Interviewer: What is the target?

Designer: It is the omega subunit of DNA-directed RNA polymerase from Idiomarina loihiensis, and the site lies mostly along its helices. The binder is a helical minibinder of 68 residues.

Interviewer: The target sequence is: MARVTVEDAVDRVGNRFDLILLASRRARQLANGKEPLVETKNEKPTVIALREIEQGLIDNERLDIEDQAAQKQQDAEELRAVDALRGIE

The starting binder is: SERARLEFQFREVEFVLEQPPDFRDDPVFMYLLELMREELKKMRRRSRSRRDRRIMRRFIRRAKRLLQ

Predicted structure:
């Protein structure tokens, strides 16, 4: 049931605010054609994303790494300018 | 004022939650939004919590990036 899945995902992530952002972010990827990490059969992207989060297959760190890699490909010139600021993160 | 800043922060969170997301007709997403609104009400009643304020600031920052 979708409500049970949401509660399990909240328990995994720790708070509802982080969960909705992660679920929305991942659901957009799935709606845009990214491959699901869980077996699915005609489920909506939000349900798939919640199941992935519940199982620990998706988190912000993973998605951030993917986004950083894509950004790095296009912004190679910026490496020198921001190294000190980014090292704190 | 501090209270005005806090009220603006709560309204900014509510605004993000009301944006027409890609999945506005998704019952699961709408249920999650309902849970978020309930939690926001609780945070508003205990607005002095440093943890809650940190969570909201992070949410607003990340949500603005997602909405772009």
């Amino acid at each position: 049931m979708a409500r049970v899945t949401v509660e399990d995902a909240v328990d995994r992530v720790g708070n509802r605010f982080d969960l909705i952002l992660l679920a929305s972010r991942r659901a957009r990827q799935l709606a845009n054609g990214k491959e699901p990490l869980v077996e699915t059969k005609n489920e909506k992207p939000t349900v798939i994303a919640l199941r992935e989060i519940e199982q620990g297959l998706i988190d912000n760190e993973r998605l951030d790494i993917e986004d950083q890699a894509a950004q790095k490909q296009q912004d190679a010139e910026e490496l020198r300018a921001v190294d000190a600021l980014r090292g704190i993160e | 004022s501090e209270r005005a800043r806090l009220e603006f922060q709560f309204r900014e969170v509510e605004f993000v939650l009301e944006q027409p997301p890609d999945f506005r007709d998704d019952p699961v997403f709408m249920y999650l939004l309902e849970l978020m609104r309930e939690e926001l009400k609780k945070m508003r009643r205990r607005s002095r919590s440093r943890r809650d304020r940190r969570i909201m600031r992070r949410f607003i920052r990340r949500a603005k990036r997602l909405l772009q």

How do they meet?

Designer: The binder's third and fourth helices cover a hydrophobic patch formed by target Phe17, Ile20 and Leu21. Binder Phe23 lies against target Ala27, Arg28 and Ala31, and binder Asp26 hydrogen-bonds to target Thr46. Target Arg16, Asp18 and Arg28 take part in salt bridges. All structures and outcomes here are computed, and only experiments could confirm them.

Interviewer: The first candidate changes binder Glu39 to Met and Phe59 to Trp. What happens?

Designer: It ranks lower, so the starting design remains the incumbent, the best so far. Glu39 forms a salt bridge with target Arg16, which methionine cannot, and Phe59 rests on target Phe17 and Leu21, where tryptophan may be too large. The candidate has no reliable modelled placement, so both explanations are inferences.

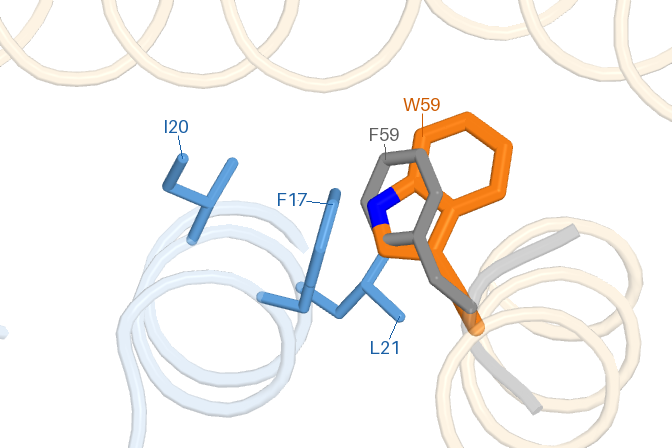
Binder Phe59 to Trp beside target Phe17, Ile20 and Leu21, with the old side chain gray, the new one orange and target residues blue. Here and below, any dashes link polar atoms that lie close in one sampled model; the discussion ignores those that don't recur across predictions.

Interviewer: What about Phe8 to Trp, Gln19 to Met and Val28 to Ala?

Designer: That is expected to be a far stronger binder, and it becomes the incumbent. In the first helix, Trp8 reaches target Asn60, whereas Phe8 has no lasting contact. In the third, Ala28 sits on target Thr46, replacing valine's contacts with target Ala2 and Leu50. Loop position 19 finds no regular partner either way.

The binder also shifts. Its Arg5 gains a salt bridge to target Asp18, while its Gln9 hydrogen-bonds to that aspartate and meets target Phe17. Binder Asp22 loses its bridge to target Arg28, and binder Phe23 and Asp26 stop packing against target Thr46. Recruiting the first helix plausibly outweighs those losses, but no single substitution can take the credit.

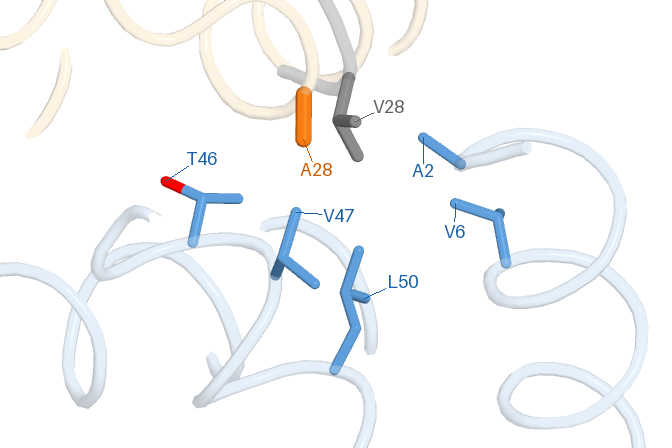
Binder Val28 to Ala, with target Ala2, Thr46 and Leu50.

Interviewer: From that incumbent, how do Phe23 to Met, Ala28 to Gly and Met36 to Leu fare?

Designer: They are expected to hurt greatly. Phe23, in the second helix, covers target Ala27 and Ala31, while methionine only grazes that area. Gly28 scarcely reaches target Thr46 and may loosen its own helix. Leu36 keeps target Ile20 and adds Phe17, but binder Trp8 loses target Asn60.

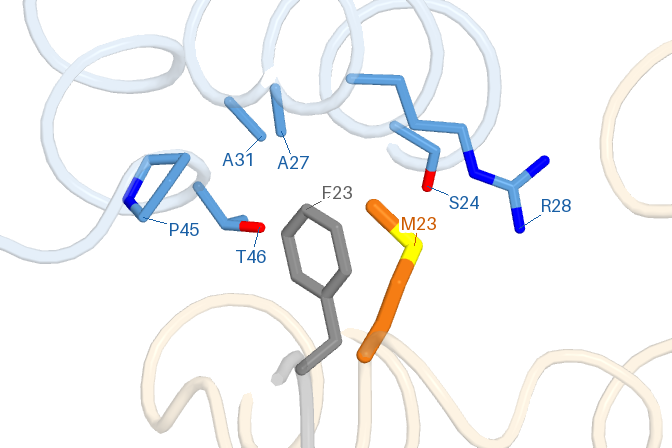
Binder Phe23 to Met, with target Ala27, Arg28, Ala31 and Thr46.

Interviewer: And Glu12 to Leu, Phe23 to Met and Leu35 to Gln?

Designer: This candidate ranks far lower, and its position on the target is uncertain. In the incumbent, Glu12 touches target Leu21 and Leu35 touches target Ile20. A polar glutamine probably suits that isoleucine poorly, and losing the Phe23 ring may add to the cost.

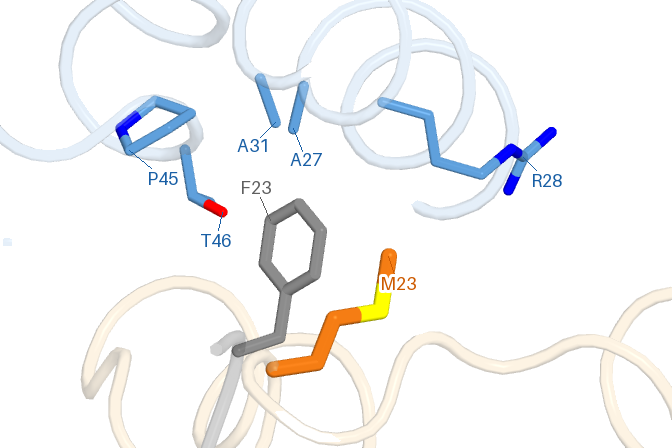
Binder Phe23 to Met, overlaid on the incumbent's pose near target Ala27, Arg28 and Ala31.

Interviewer: Suppose the substitutions are Gln9 to Tyr, Glu39 to Phe and Leu40 to Met.

Designer: A much weaker binder is expected, with no dependable pose. All the original residues touch target Phe17. Aromatic neighbours might seem attractive there, but they replace Gln9's amide, which bonds to target Asp18, and Glu39's charge, which pairs with target Arg16.

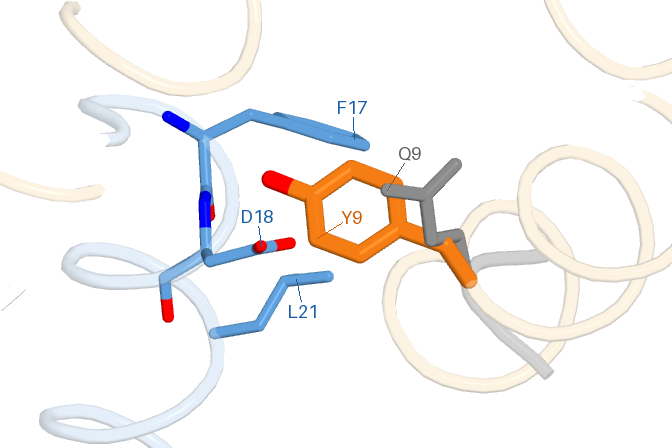
Binder Gln9 to Tyr, overlaid on the incumbent's pose near target Phe17, Asp18 and Leu21.

Interviewer: What do Phe29 to Asn and Tyr31 to Glu do?

Designer: Together they rank far lower. In the third helix, Phe29 lies on target Ser24 and Thr46, while Tyr31 lies on target Arg3 and Val6 and hydrogen-bonds to the arginine. The new contacts are unresolved, but smaller polar side chains probably cannot replace those broad rings.

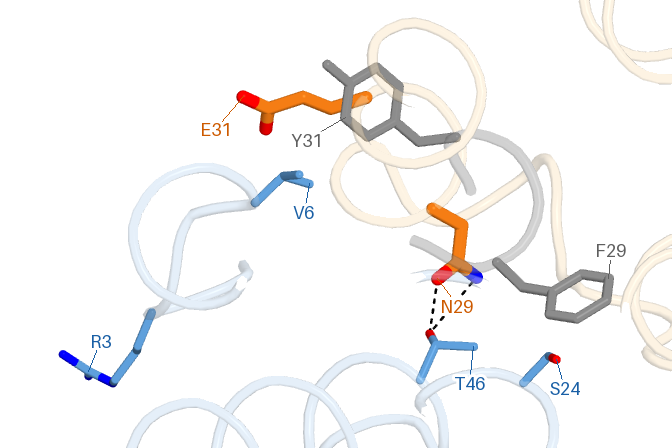
Binder Tyr31 to Glu and Phe29 to Asn, with target Arg3, Val6, Ser24 and Thr46.

Interviewer: How about Gln9 to Phe with Phe23 to Met?

Designer: The pair is expected to hurt badly, and no convincing complex emerges. Phenylalanine cannot supply Gln9's hydrogen bond to target Asp18. That fits the earlier tyrosine result, though the change at binder position 23 could also be responsible.

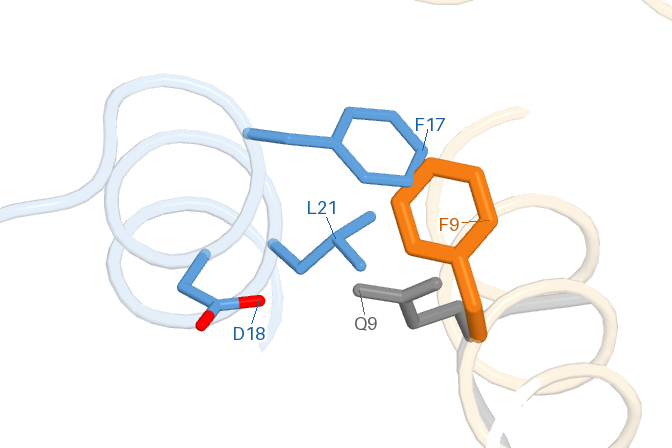
Binder Gln9 to Phe, overlaid on the incumbent's pose near target Phe17, Asp18 and Leu21.

Interviewer: Phe15 to Trp, Phe23 to Trp and Glu39 to Tyr?

Designer: That combination ranks far lower and cannot be placed with confidence. Phe15 only brushes target Arg28, so it has little contact to lose. Trp23 may be too bulky against target Ala27 and Ala31, and Tyr39 gives up the charge that complements target Arg16.

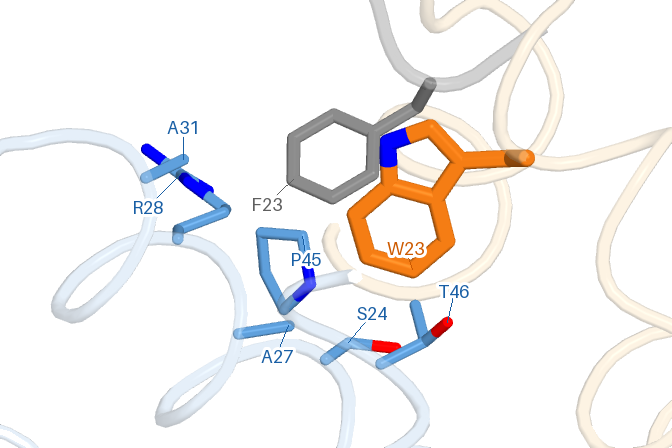
Binder Phe23 to Trp, with target Ala27, Arg28, Ala31 and Pro45.

Interviewer: What comes of Asp26 to Glu, Glu39 to Leu and Leu40 to Phe?

Designer: The candidate is expected to be a far weaker binder, and its pose is unsettled. From a binder loop, Asp26 touches target Lys44 and hydrogen-bonds to both the backbone and side chain of target Thr46. Glutamate keeps the charge, but its extra length may spoil that geometry. Leu39 cannot form the bridge to target Arg16, and Phe40 may crowd target Phe17.

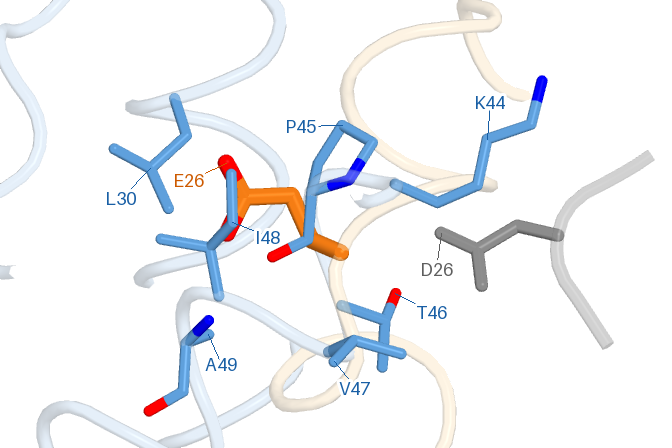
Binder Asp26 to Glu, overlaid on the incumbent's pose near target Lys44, Pro45 and Thr46.

Interviewer: In the first helix, what about Trp8 to Val, Val13 to Tyr and Val16 to Tyr?

Designer: They rank much lower, without a trustworthy pose. Val8 is probably too short to reach target Asn60. Val13 sits against target Phe17, and Val16 skims target Leu21, Ser24 and Arg28, so tyrosines there might push the helix away.

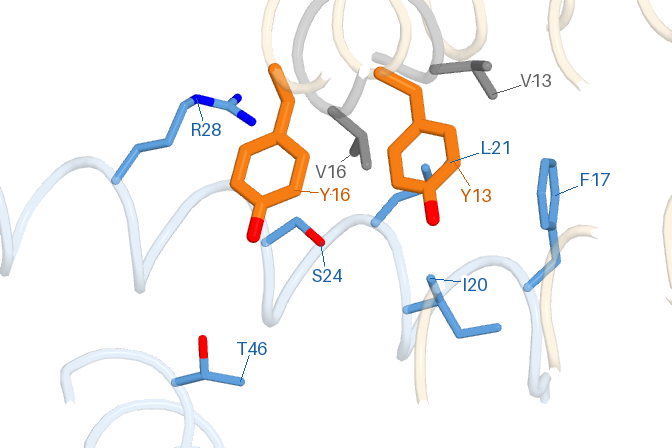
Binder Val16 to Tyr and Val13 to Tyr, overlaid on the incumbent's pose near target Phe17, Leu21 and Ser24.

Interviewer: And Val13 to Ile, Phe15 to Glu and Tyr31 to Asp?

Designer: These are expected to hurt severely, and the arrangement is unclear. Acids near target Arg28 and Arg3 look reasonable by charge, but Asp31 lacks the ring that covers target Arg3 and Val6, as Glu31 does. Even isoleucine's small extra bulk could matter beside target Phe17.

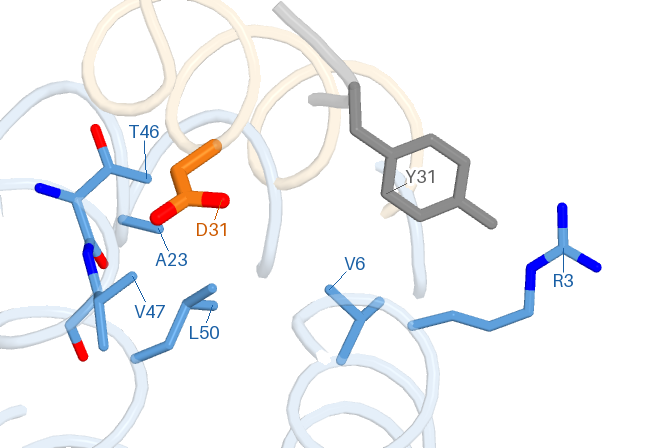
Binder Tyr31 to Asp, overlaid on the incumbent's pose near target Arg3 and Val6.

Interviewer: Where do Glu12 to Gln, Phe23 to Met and Ala28 to Val land?

Designer: They rank far lower. Gln12 retains target Leu21, and Val28 keeps target Thr46 while adding Ala2. Met23 holds target Ala27 but loses Ala31. Elsewhere, binder Phe29 leaves target Thr46, and binder Val16 gains target Ser24. These modest changes do not fully explain so large a drop.

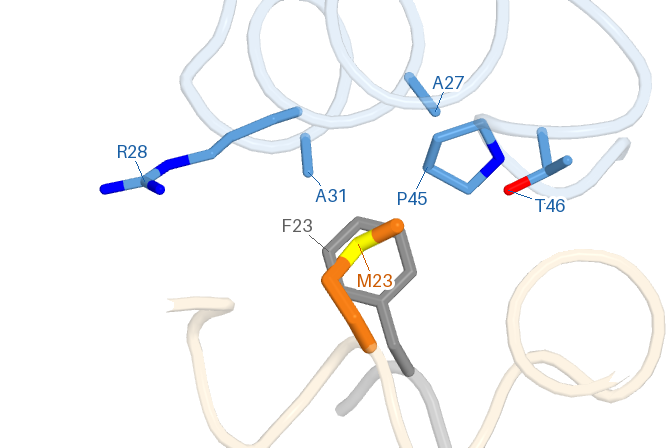
Binder Phe23 to Met, with target Ala27, Ala31 and Thr46.

Interviewer: What of Glu12 to Tyr, Val13 to Leu and Asp26 to His?

Designer: Much weaker binding is expected, with no clear docking position. Tyr12 and Leu13 add bulk against target Leu21 and Phe17, respectively. Histidine is also unlikely to reproduce Asp26's hydrogen bonds to target Thr46.

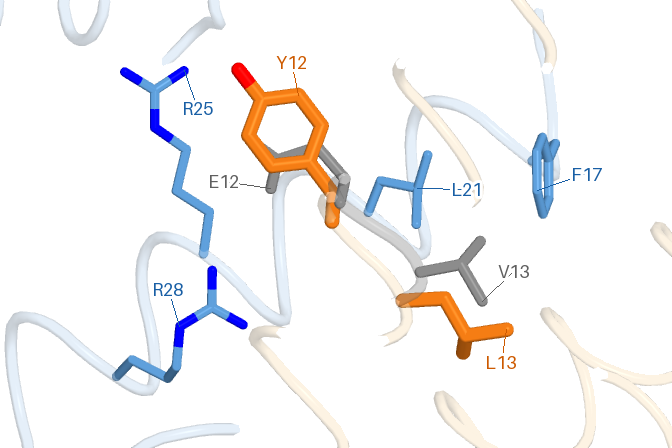
Binder Glu12 to Tyr and Val13 to Leu, overlaid on the incumbent's pose near target Phe17 and Leu21.

Interviewer: How does Glu12 to Asp with Met36 to Arg compare?

Designer: It ranks far lower, and its contacts cannot be assigned reliably. Met36 rests on target Ile20, so arginine would probably bring a charge into the hydrophobic patch. Asp12 also offers less carbon chain to target Leu21.

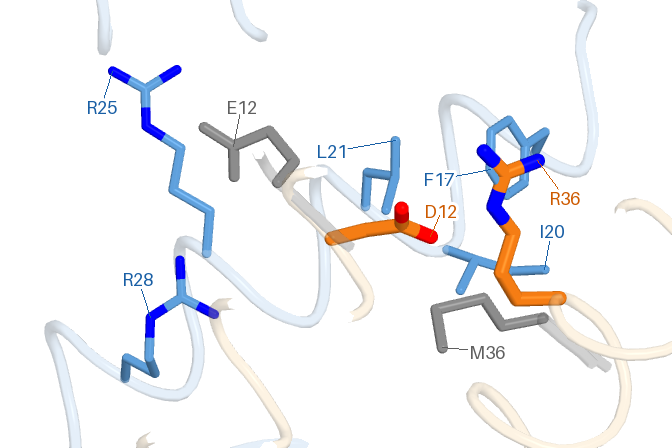
Binder Glu12 to Asp and Met36 to Arg, overlaid on the incumbent's pose near target Ile20 and Leu21.

Interviewer: And Glu12 to Gln with Phe15 to Met?

Designer: This candidate ranks higher and becomes the incumbent. Gln12 stays on target Leu21, while Met15 settles against target Arg28, which phenylalanine only brushes. Binder Asp25 also gains a backbone hydrogen bond with target Lys44. Flexible methionine may follow the arginine's long side chain better than a rigid ring does. Gln12 appears in a much lower-ranked candidate too, so its own contribution is unknown.

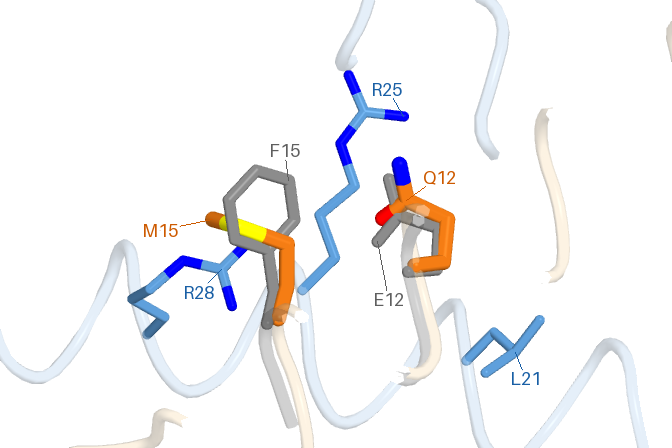
Binder Glu12 to Gln and Phe15 to Met, with target Leu21, Arg25 and Arg28.

Interviewer: On that background, what do Tyr31 to Phe and Leu32 to Gly do?

Designer: They are expected to hurt a great deal. Phe31 keeps target Val6 and adds Arg3, but Gly32 hardly reaches target Ile20, whereas leucine spans target Ile20 and Thr46. Binder Phe23 and Met36 gain some packing, while binder Asp25 loses its bond to target Lys44 and binder Glu39 its packing on target Arg16. A cavity and a less stable helix from glycine are plausible causes, though that substitution is not isolated.

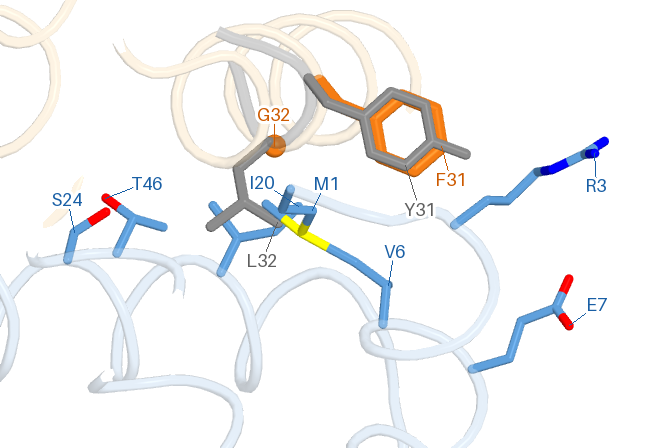
Binder Leu32 to Gly and Tyr31 to Phe, with target Arg3, Val6, Ile20 and Thr46.

Interviewer: What about Val16 to Met, Phe23 to Met and Asp26 to Leu?

Designer: That ranks far lower, with no well-defined pose. A leucine side chain cannot hydrogen-bond to target Thr46, and Met23 removes the ring over target Ala27, Arg28 and Ala31. Val16 has only glancing contact with target Leu21 and Ser24, so methionine's effect there is hard to judge.

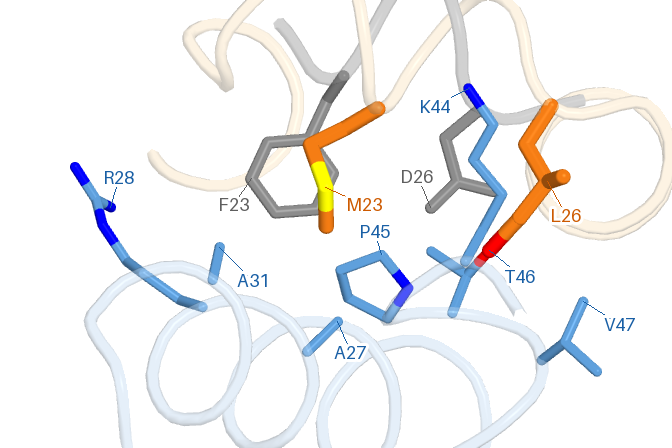
Binder Phe23 to Met and Asp26 to Leu, with target Ala27, Ala31, Lys44 and Thr46.

Interviewer: Which design ranks highest overall?

Designer: The incumbent carrying Phe8 to Trp, Glu12 to Gln, Phe15 to Met, Gln19 to Met and Val28 to Ala. It is expected to be a far stronger binder than the start, and its interface is predicted with confidence.

Its sequence is: SERARLEWQFRQVEMVLEMPPDFRDDPAFMYLLELMREELKKMRRRSRSRRDRRIMRRFIRRAKRLLQ

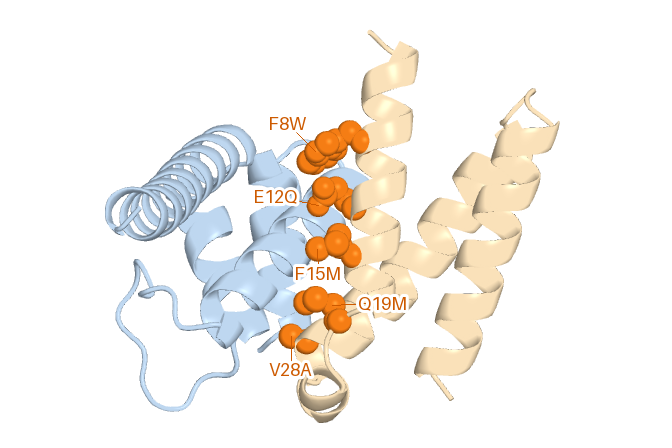
The final complex, with the target pale blue, the binder pale orange and side chains that differ from the start as orange spheres.

Interviewer: So what does this target want from a binder?

Designer: The predictions favor hydrophobic cover at the centre: binder Val13, Leu40 and Met43 on target Phe17, and binder Leu32, Leu35 and Met36 on target Ile20. Around it they favor well-matched polar partners: binder Arg5 and Gln9 for target Asp18, binder Glu39 for target Arg16, and the short binder Asp26 for target Thr46.

They also favor aromatic rings at binder positions 8, 23, 29 and 31, facing target Asn60, Ala27, Thr46 and Val6, respectively. A small Ala28 on target Thr46, Gln12 on target Leu21 and a flexible Met15 on target Arg28 round out the binder's face.

They argue against glycine in the third helix's contact surface, polar or charged groups over target Ile20, extra bulk beside target Phe17, and trading away the polar partners or those rings. Since the substitutions always come in groups, each preference remains an inference.